Client: The target is a cystatin domain-containing protein from the mussel Mytilus, and the binder is a nanobody.
Target sequence: MSKPQIYGGWGPEQRSDADIQALVDNNPQMISLLRAAMNDQVLQVTSLTYRSQVVAGINYVVKVRTQNNEHVLLRIFQPLPGQGQLELVKFKVTEPIPTEF
Starting binder, numbered sequentially along the chain: QVQLQESGGGLVQAGGSLRLSCAASGRTSYTFRMGWFRKAPGKEREFVAAINTLLDKIYYADSVKGRFAFSRDNAKNTVYLQMNSLKPEDTAVYYCVAASWFERGSLEPEDFDYWGQGTQVTVSS

The two are predicted to dock like this:
Amino acid sequence: MSKPQIYGGWGPEQRSDADIQALVDNNPQMISLLRAAMNDQVLQVTSLTYRSQVVAGINYVVKVRTQNNEHVLLRIFQPLPGQGQLELVKFKVTEPIPTEF
Amino acid sequence: QVQLQESGGGLVQAGGSLRLSCAASGRTSYTFRMGWFRKAPGKEREFVAAINTLLDKIYYADSVKGRFAFSRDNAKNTVYLQMNSLKPEDTAVYYCVAASWFERGSLEPEDFDYWGQGTQVTVSS
Repeated sequence: MSKPQIYGGWGPEQRSDADIQALVDNNPQMISLLRAAMNDQVLQVTSLTYRSQVVAGINYVVKVRTQNNEHVLLRIFQPLPGQGQLELVKFKVTEPIPTEF
Repeated sequence: QVQLQESGGGLVQAGGSLRLSCAASGRTSYTFRMGWFRKAPGKEREFVAAINTLLDKIYYADSVKGRFAFSRDNAKNTVYLQMNSLKPEDTAVYYCVAASWFERGSLEPEDFDYWGQGTQVTVSS
């Protein structure tokens, strides 16, 4: 019995992990844009939580915290292998958002 | 968290000019897009002009390009819309808008979190 792939809806908010941190760490274009936006040439971010959505690829919403304790919400698209590069779709500097974790 | 206050609307004859102002206050450091929309009776809200402040790029609707000029005074957190060669079709309520989201290229009303109260511009023939 085969199971269909799950498509569409956003998954629940989850604690971040090394794979999610790597999405941010391994994208120099993303960190460069955030550094410009926050006027901090040495900005680094730590991912806190994320949500994901399976599409033709994966959409992510990632909450990150900077070393200055500012929070940023990132919308990231990871295409399927061979169909392009990971993209920062949009972002917003937010109030600190409490998590259940 | 961001408040927008428009001024400068009024009645003007066709061919005339007006200058709209919008002062932003509150948490404005991370407002990455600001601009103007307008709504005429019986029509949907229409994009007029905006800046992406991180890219320092200004966008105009085709209907106003060459007649309207957008500018910004960063020290005052104020944006302006200089409207020249006004036509009766420019009659509308003009709304200052701002977005806390950075994104490229999307200029739909839903992309803007903050809206001013609007200022009426009426262009008589």
Everything said here about structure or binding is inferred by computation, not observed in an experiment.

Client: Any binding benefit from Tyr30Thr + Arg104Glu, one change in CDR1 and one in CDR3?

Consultant: None predicted. The pair is a liability, and the starting binder stays the reference. The binder's Tyr30 packs against the target's Met38, Glu70 and Val93 and hydrogen-bonds to Glu70. Thr30 keeps only Val93. Arg104 merely brushes the target's Leu33, and Glu104 has no steady contact. The likelier cause is the loss of the large tyrosine side chain, though the two changes aren't separated.

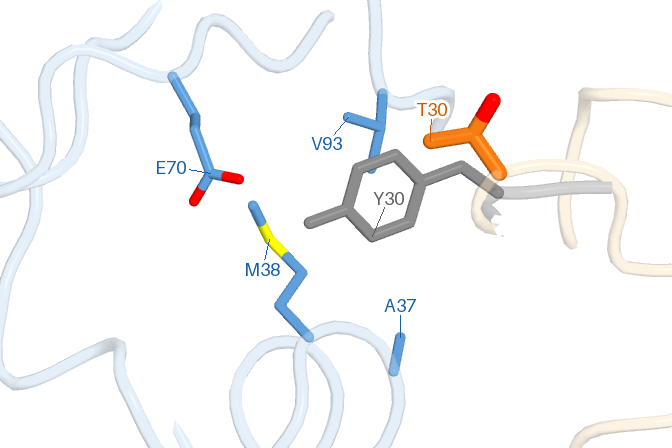
Close-up of Tyr30Thr, with the old side chain gray, the new one orange and the target's Ala37, Met38, Glu70 and Val93 blue. These views use one predicted model apiece and draw its polar contacts as dashes; a bond that most other predictions lack is treated as absent in the text.

Client: How would Tyr30Arg alone change the binder's engagement with the target?

Consultant: It is predicted to weaken engagement severely, so the reference keeps Tyr30. Arg30 forms a salt bridge with the target's Glu70 and still packs on Val93, but the contact with Met38 is gone. The inference is that a charge pair doesn't make up for an aromatic ring that can serve greasy and polar neighbours together.

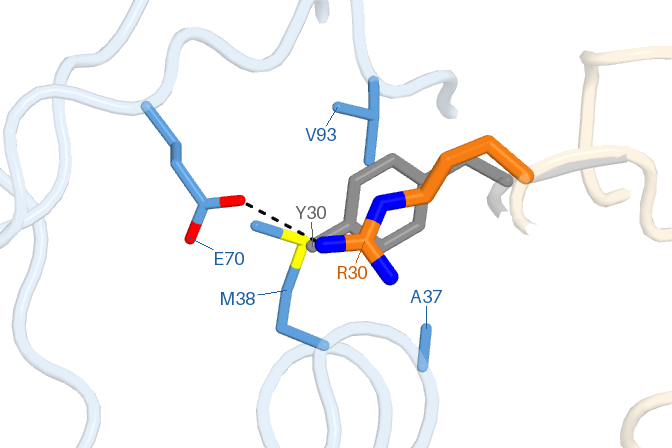
Close-up of Tyr30Arg beside the target's Ala37, Met38, Glu70 and Val93.

Client: Is binding to the target preserved in the Arg27Lys + Tyr30His + Leu54Ile + Asp113Ser variant?

Consultant: No, it's expected to be greatly reduced, and none of the four is kept. In the reference, Arg27 forms a salt bridge with the target's Glu95, Tyr30 makes the contacts already described, and Leu54 in CDR2 packs on Leu33, Ala36, Ala37 and Phe91. Asp113 touches Lys92 only lightly. The variant can't be placed reliably against the target, so its new contacts can't be read. Nor can the blame be divided among the four.

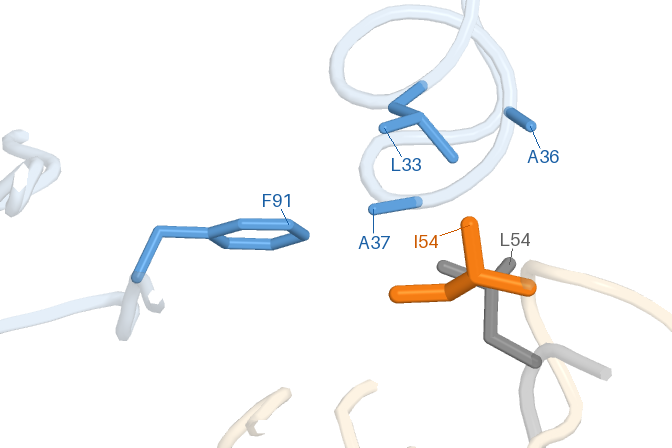
Close-up of Leu54Ile beside the target's Leu33, Ala36, Ala37 and Phe91.

Client: Would you expect Tyr30Ile + Ser100Ile + Trp101Gln + Asp113Glu to loosen this binder's hold on the target?

Consultant: Yes, the model has it loosening badly, and the reference is unchanged. Besides Tyr30, the set replaces Trp101, a CDR3 residue that packs across the target's Leu73, Lys90, Phe91 and Lys92. Ser100 next to it packs on Lys92. No dependable position emerges for the variant. Swapping tryptophan's broad aromatic surface for a smaller, polar glutamine probably hurts, but that remains an inference from a mixed set.

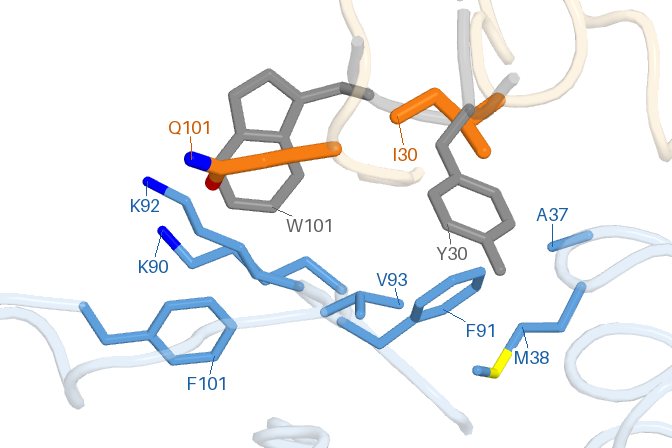
Close-up of Tyr30Ile and Trp101Gln beside the target's Ala37, Met38, Lys90, Phe91, Lys92, Val93 and Phe101.

Client: Gain, loss or no change from Phe32Leu + Phe102Leu?

Consultant: A large predicted loss, so both phenylalanines stay in the reference. Phe32, in CDR1, packs on the target's Ala37, Phe91 and Val93. Phe102, in CDR3, packs on Leu33 and Phe91, and its backbone hydrogen-bonds to the backbone of Phe91. Leucine is greasy too, but it has no aromatic ring, which may be what is missed. The variant's own contacts are too uncertain to describe, and this pair can't show which position matters more.

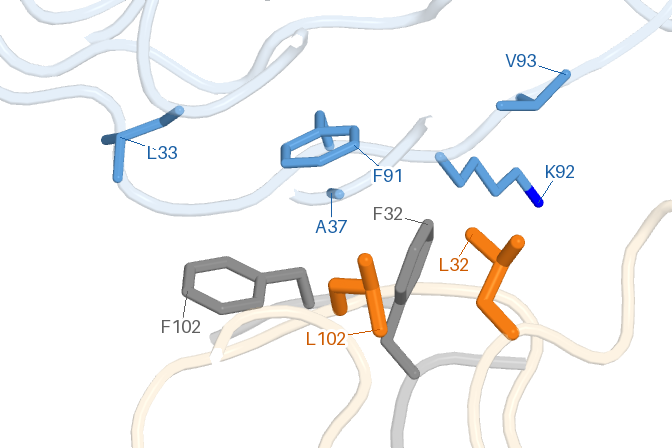
Close-up of Phe32Leu and Phe102Leu beside the target's Leu33, Ala37, Phe91, Lys92 and Val93.

Client: State whether Leu54Val is favourable or unfavourable for binding.

Consultant: Favourable, by prediction, and a plain improvement. Val54 carries forward into the new reference. The contacts don't explain it: Leu54 packs on the target's Leu33, Ala36, Ala37 and Phe91, while Val54 packs steadily only on Ala37. What can be said is that the side chain stays greasy and becomes slightly smaller.

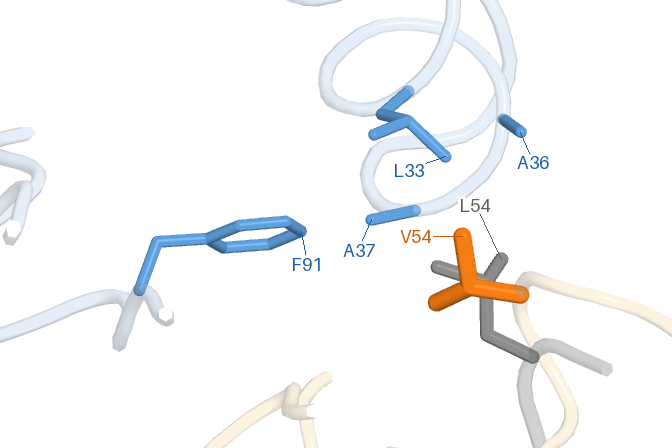
Close-up of Leu54Val beside the target's Leu33, Ala36, Ala37 and Phe91.

Client: Any binding benefit from Ser100Glu + Gly105Asp, both in CDR3?

Consultant: Yes, a plain predicted benefit, and both changes join the reference. Ser100 packs on the target's Lys92, whereas Glu100 forms a salt bridge with it. Position 105 has no steady target contact before or after. Val54 also regains packing on Phe91. The opposite charges of Glu100 and Lys92 offer a sensible reason for the gain, although Gly105Asp isn't tested apart from it.

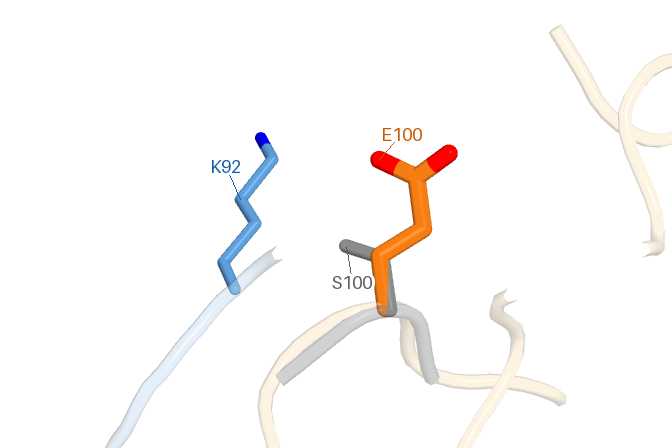
Close-up of Ser100Glu beside the target's Lys92.

Client: How would Phe32Leu, on its own this time, change the binder's engagement with the target?

Consultant: It is predicted to weaken engagement, clearly but not drastically, so Phe32 remains in the reference. Leu32 still packs on the target's Ala37 and Phe91 but gives up Val93. Nearby, Tyr30 loses its packing on Met38 and Glu70. The smaller, non-aromatic side chain seems to fill this spot less well, and the neighbouring tyrosine appears to suffer with it.

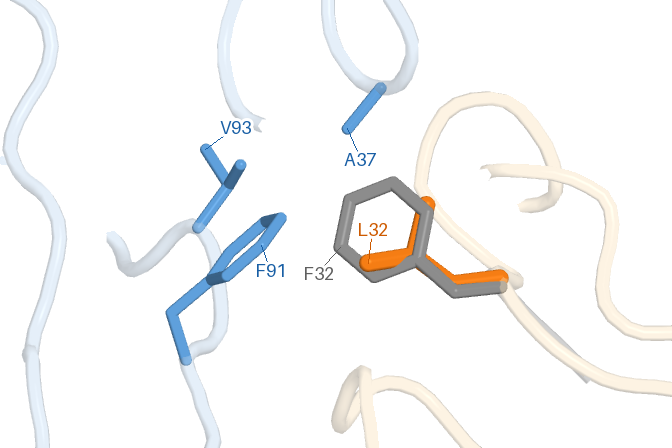
Close-up of Phe32Leu beside the target's Ala37, Phe91 and Val93.

Client: Is binding to the target preserved in the Phe32Glu + Val54Thr + Leu55His + Arg104Lys variant?

Consultant: No, the prediction is a severe reduction, and nothing is carried forward. In the reference, Phe32 and Val54 both pack on the target's Ala37 and Phe91, with Val93 also touching Phe32 and Leu33 also touching Val54. Leu55 grazes Leu33, and the Arg104 side chain hydrogen-bonds to the backbone of Leu88. The variant has no trustworthy placement. A charged glutamate among greasy residues is a probable problem, but the other three changes may contribute.

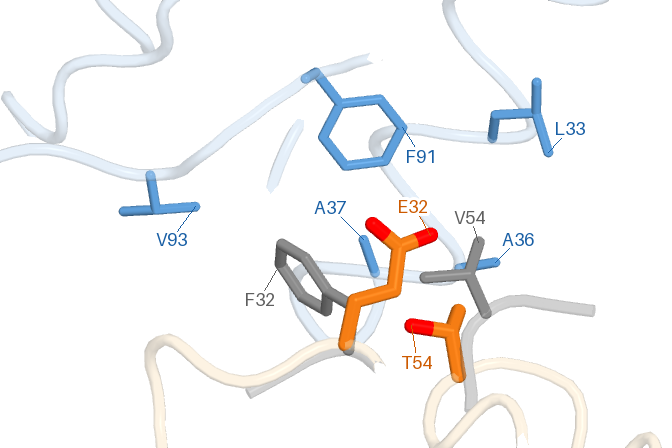
Close-up of Phe32Glu and Val54Thr, the variant laid onto the earlier design's pose, beside the target's Leu33, Ala36, Ala37, Phe91 and Val93.

Client: Would you expect Tyr30Glu + Val54Gly + Glu100Asn + Phe102Pro to loosen this binder's hold on the target?

Consultant: Yes, very markedly in the predictions, and the reference stands. The set puts four contacts at risk: Tyr30 with Met38, Glu70 and Val93; Val54 with Leu33, Ala37 and Phe91; the Glu100 salt bridge with Lys92; and Phe102 with Leu33 and Phe91. How the variant would sit is unclear. One likely fault is that Glu30 would bring a negative charge towards the target's own Glu70, but no single change can be held responsible.

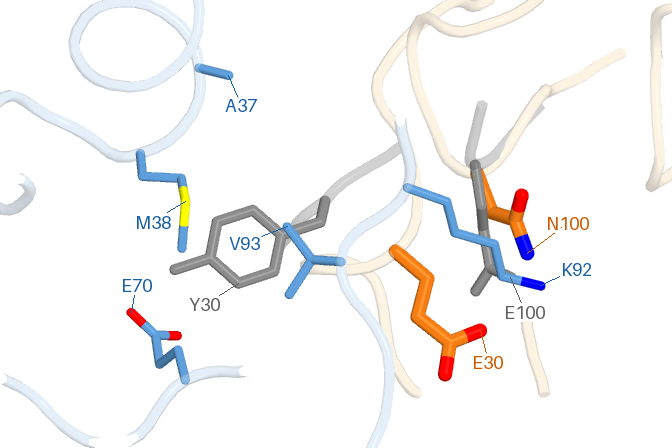
Close-up of Tyr30Glu and Glu100Asn, the variant laid onto the earlier design's pose, beside the target's Ala37, Met38, Glu70, Lys92 and Val93.

Client: Gain, loss or no change from Leu55Phe in CDR2?

Consultant: A plain loss, as modelled, so Leu55 stays. Phe55 does pack on the target's Leu33, which Leu55 only grazes, and Val54 picks up Ala36. Against that, Val54 loses Phe91, and Arg104 loses its hydrogen bond to the backbone of Leu88. The extra bulk may disturb these neighbours by more than its own contact repays.

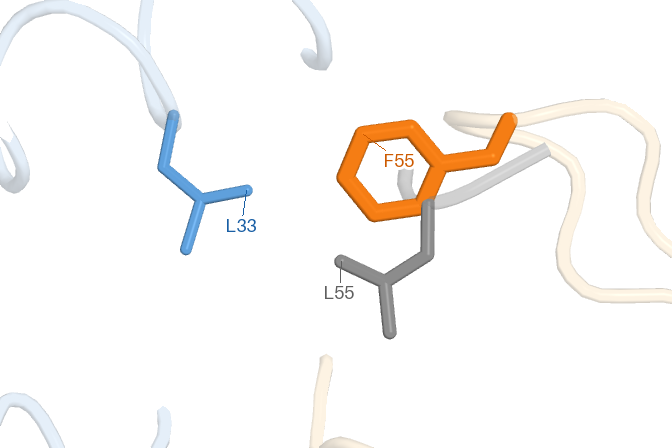
Close-up of Leu55Phe beside the target's Leu33.

Client: State whether Tyr30Gly + Phe32Val + Glu100Ile + Glu103Leu is favourable or unfavourable for binding.

Consultant: Strongly unfavourable, according to the predictions, and the reference is untouched. Tyr30 and Phe32 supply much of the CDR1 contact, Glu100 pairs with the target's Lys92, and Glu103 packs on Lys90. Gly30 has no side chain to replace the tyrosine, and Ile100 has no charge to offer Lys92. Those are plausible costs, but the variant's position is too uncertain to weigh them.

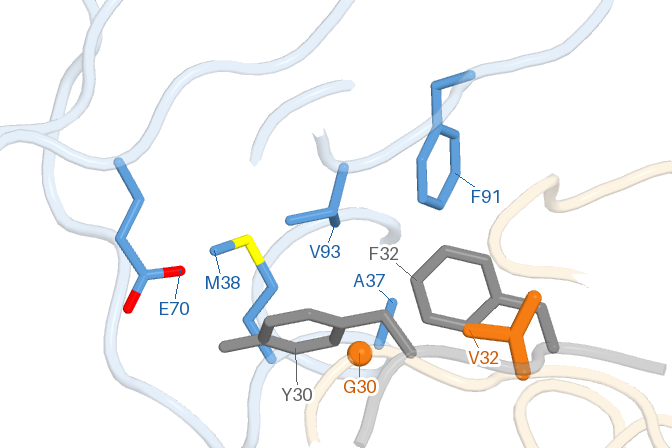
Close-up of Tyr30Gly and Phe32Val beside the target's Ala37, Met38, Glu70, Phe91 and Val93.

Client: Any binding benefit from Val54Ile + Leu55Phe + Glu100Thr + Glu103Thr?

Consultant: No, a plain predicted liability, and all four are dropped. Ile54 packs on the target's Ala36 and Ala37 but loses Leu33 and Phe91. Phe55 still only skims Leu33, and Thr103 keeps its packing on Lys90. Thr100 gives up the salt bridge with Lys92 for light touches on Phe91, Lys92 and Val93. Elsewhere, Arg27 gains packing on Glu95, while Phe32 loses Val93 and Arg104 loses its bond to Leu88. Losing the charge pair at position 100 is a reasonable suspect, though not an isolated one.

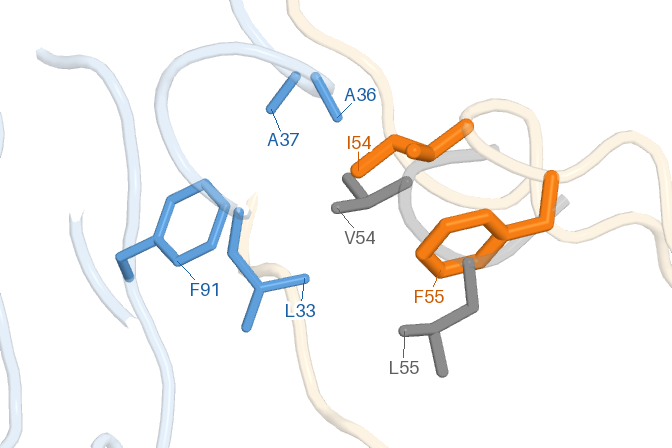
Close-up of Val54Ile and Leu55Phe beside the target's Leu33, Ala36, Ala37 and Phe91.

Client: How would Ser29Arg + Thr31Val + Glu103Arg + Asp113Glu change the binder's engagement with the target?

Consultant: It is predicted to strengthen engagement plainly, and all four changes enter the reference. The contacts don't account for this. Arg29 lightly touches the target's Glu70, Val31 reaches nothing steadily, and Glu113 lightly touches Lys92. Arg103 still packs on Lys90, but now sets one positive charge near another. Val54 also loses Phe91, and Arg104 loses its hydrogen bond to the backbone of Leu88. The gain belongs to the set, not to any one member.

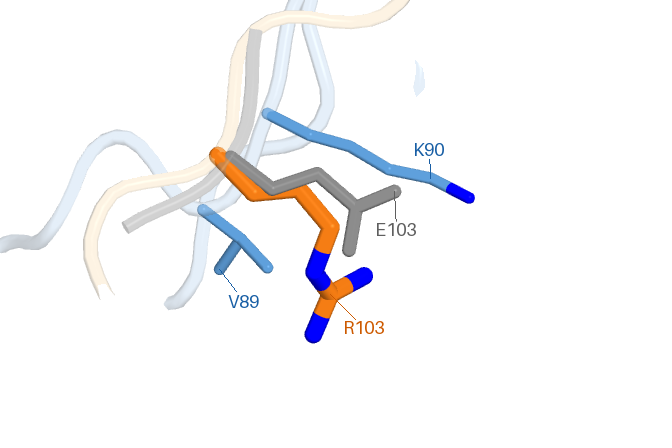
Close-up of Glu103Arg beside the target's Val89 and Lys90.

Client: Is binding to the target preserved in the Ala99Ser + Arg104Tyr variant?

Consultant: Yes, essentially preserved in the predictions, with no improvement, so the reference keeps Ala99 and Arg104. Position 99 has no steady target contact either way. Arg104 brushes the target's Leu33 and Val89, and Tyr104 brushes those two plus Gln29 and Leu88. All of these touches are light, which may be why the wider reach makes little difference.

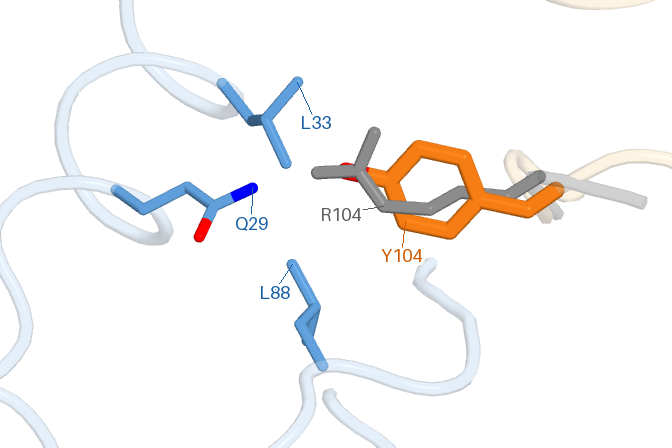
Close-up of Arg104Tyr beside the target's Gln29, Leu33 and Leu88.

Client: Would you expect Arg29Tyr + Phe32Ala + Phe102His + Glu113Asp to loosen this binder's hold on the target?

Consultant: Yes, a large loosening is predicted, and the reference is kept. Arg29 and Glu113 make only light contacts, with Glu70 and Lys92. Phe32 and Phe102 are the substantial ones, sharing the target's Phe91 and reaching Ala37, Val93 and Leu33 between them. Ala32 is far smaller than phenylalanine, and that lost bulk is a likely cost. The variant isn't placed with confidence, so the shares of blame stay open.

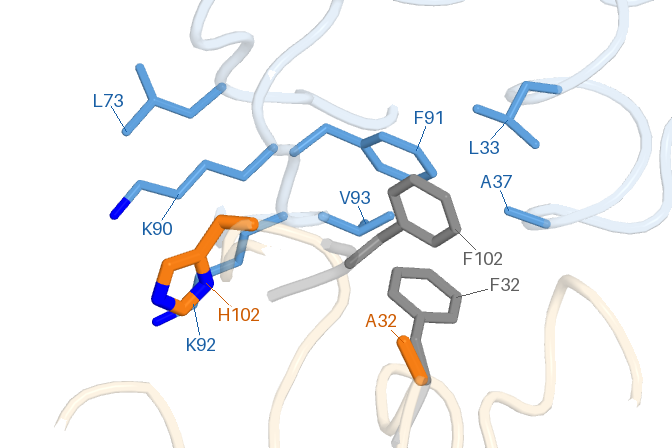
Close-up of Phe32Ala and Phe102His, the variant laid onto the earlier design's pose, beside the target's Leu33, Ala37, Leu73, Lys90, Phe91, Lys92 and Val93.

Client: Gain, loss or no change from Phe32Leu, tried again now that the reference has moved on?

Consultant: A plain predicted loss, so Phe32 stays. Leu32 keeps the target's Ala37 and Phe91 but loses Val93. Val54 gains Phe91, yet Tyr30 loses its packing on Met38 and Glu70 along with its hydrogen bond to Glu70. As in the earlier single change, the ring at position 32 appears to support more than its own contacts.

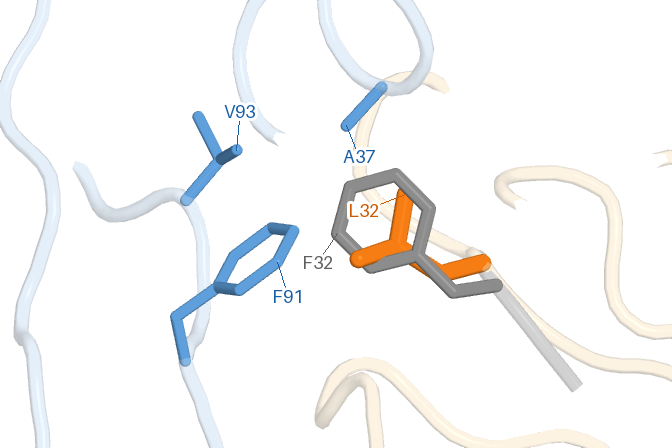
Close-up of Phe32Leu beside the target's Ala37, Phe91 and Val93.

Client: Which design ends up best, and how does it differ from the start?

Consultant: The best is the reference carrying Ser29Arg, Thr31Val, Leu54Val, Ser100Glu, Glu103Arg, Gly105Asp and Asp113Glu. It is predicted to bind far better than the starting binder, and its modelled interface is confident.
Final binder sequence: QVQLQESGGGLVQAGGSLRLSCAASGRTRYVFRMGWFRKAPGKEREFVAAINTVLDKIYYADSVKGRFAFSRDNAKNTVYLQMNSLKPEDTAVYYCVAAEWFRRDSLEPEDFEYWGQGTQVTVSS

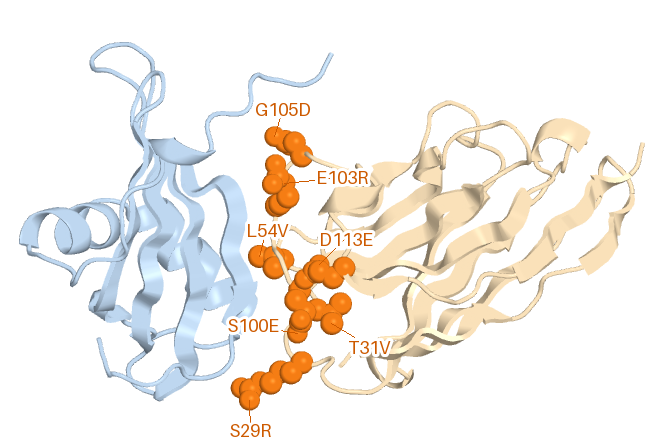
The whole final complex, with the target pale blue, the binder pale orange and the side chains that differ from the start shown as orange spheres.

Client: What, then, does this target want from a binder?

Consultant: The predictions favor an aromatic core set against a greasy strand and helix, with charge placed at the edge. Phe32 should stay phenylalanine: leucine alone is worse in two backgrounds, and every set that replaces it fails. Tyr30 should stay tyrosine, since it serves Met38, Val93 and Glu70 together; arginine alone fares far worse, and no set that changes it succeeds. Trp101 and Phe102 look worth keeping for their contacts around the target's Phe91, but they are changed only in company, so that advice is less certain.

At position 54, a small greasy side chain suits: valine beats leucine directly, while isoleucine, threonine and glycine appear only in losing sets. Leave Leu55 alone, as phenylalanine there costs binding. At position 100, a negative charge facing Lys92 is favored, with the caveat that Glu100 arrives alongside Gly105Asp. Arg27 is worth keeping for its contacts at the target's Val93 and Glu95, though only lysine is tried there, within a losing set.

Position 103 calls for caution. Arginine belongs to a winning set despite sitting near Lys90, so it is acceptable there, but not a proven cause of the gain. Position 104 seems tolerant of tyrosine. Above all, avoid shrinking or charging the aromatic CDR1 positions, and don't judge a change by its number of contacts: Leu54Val loses some and is still predicted to improve binding.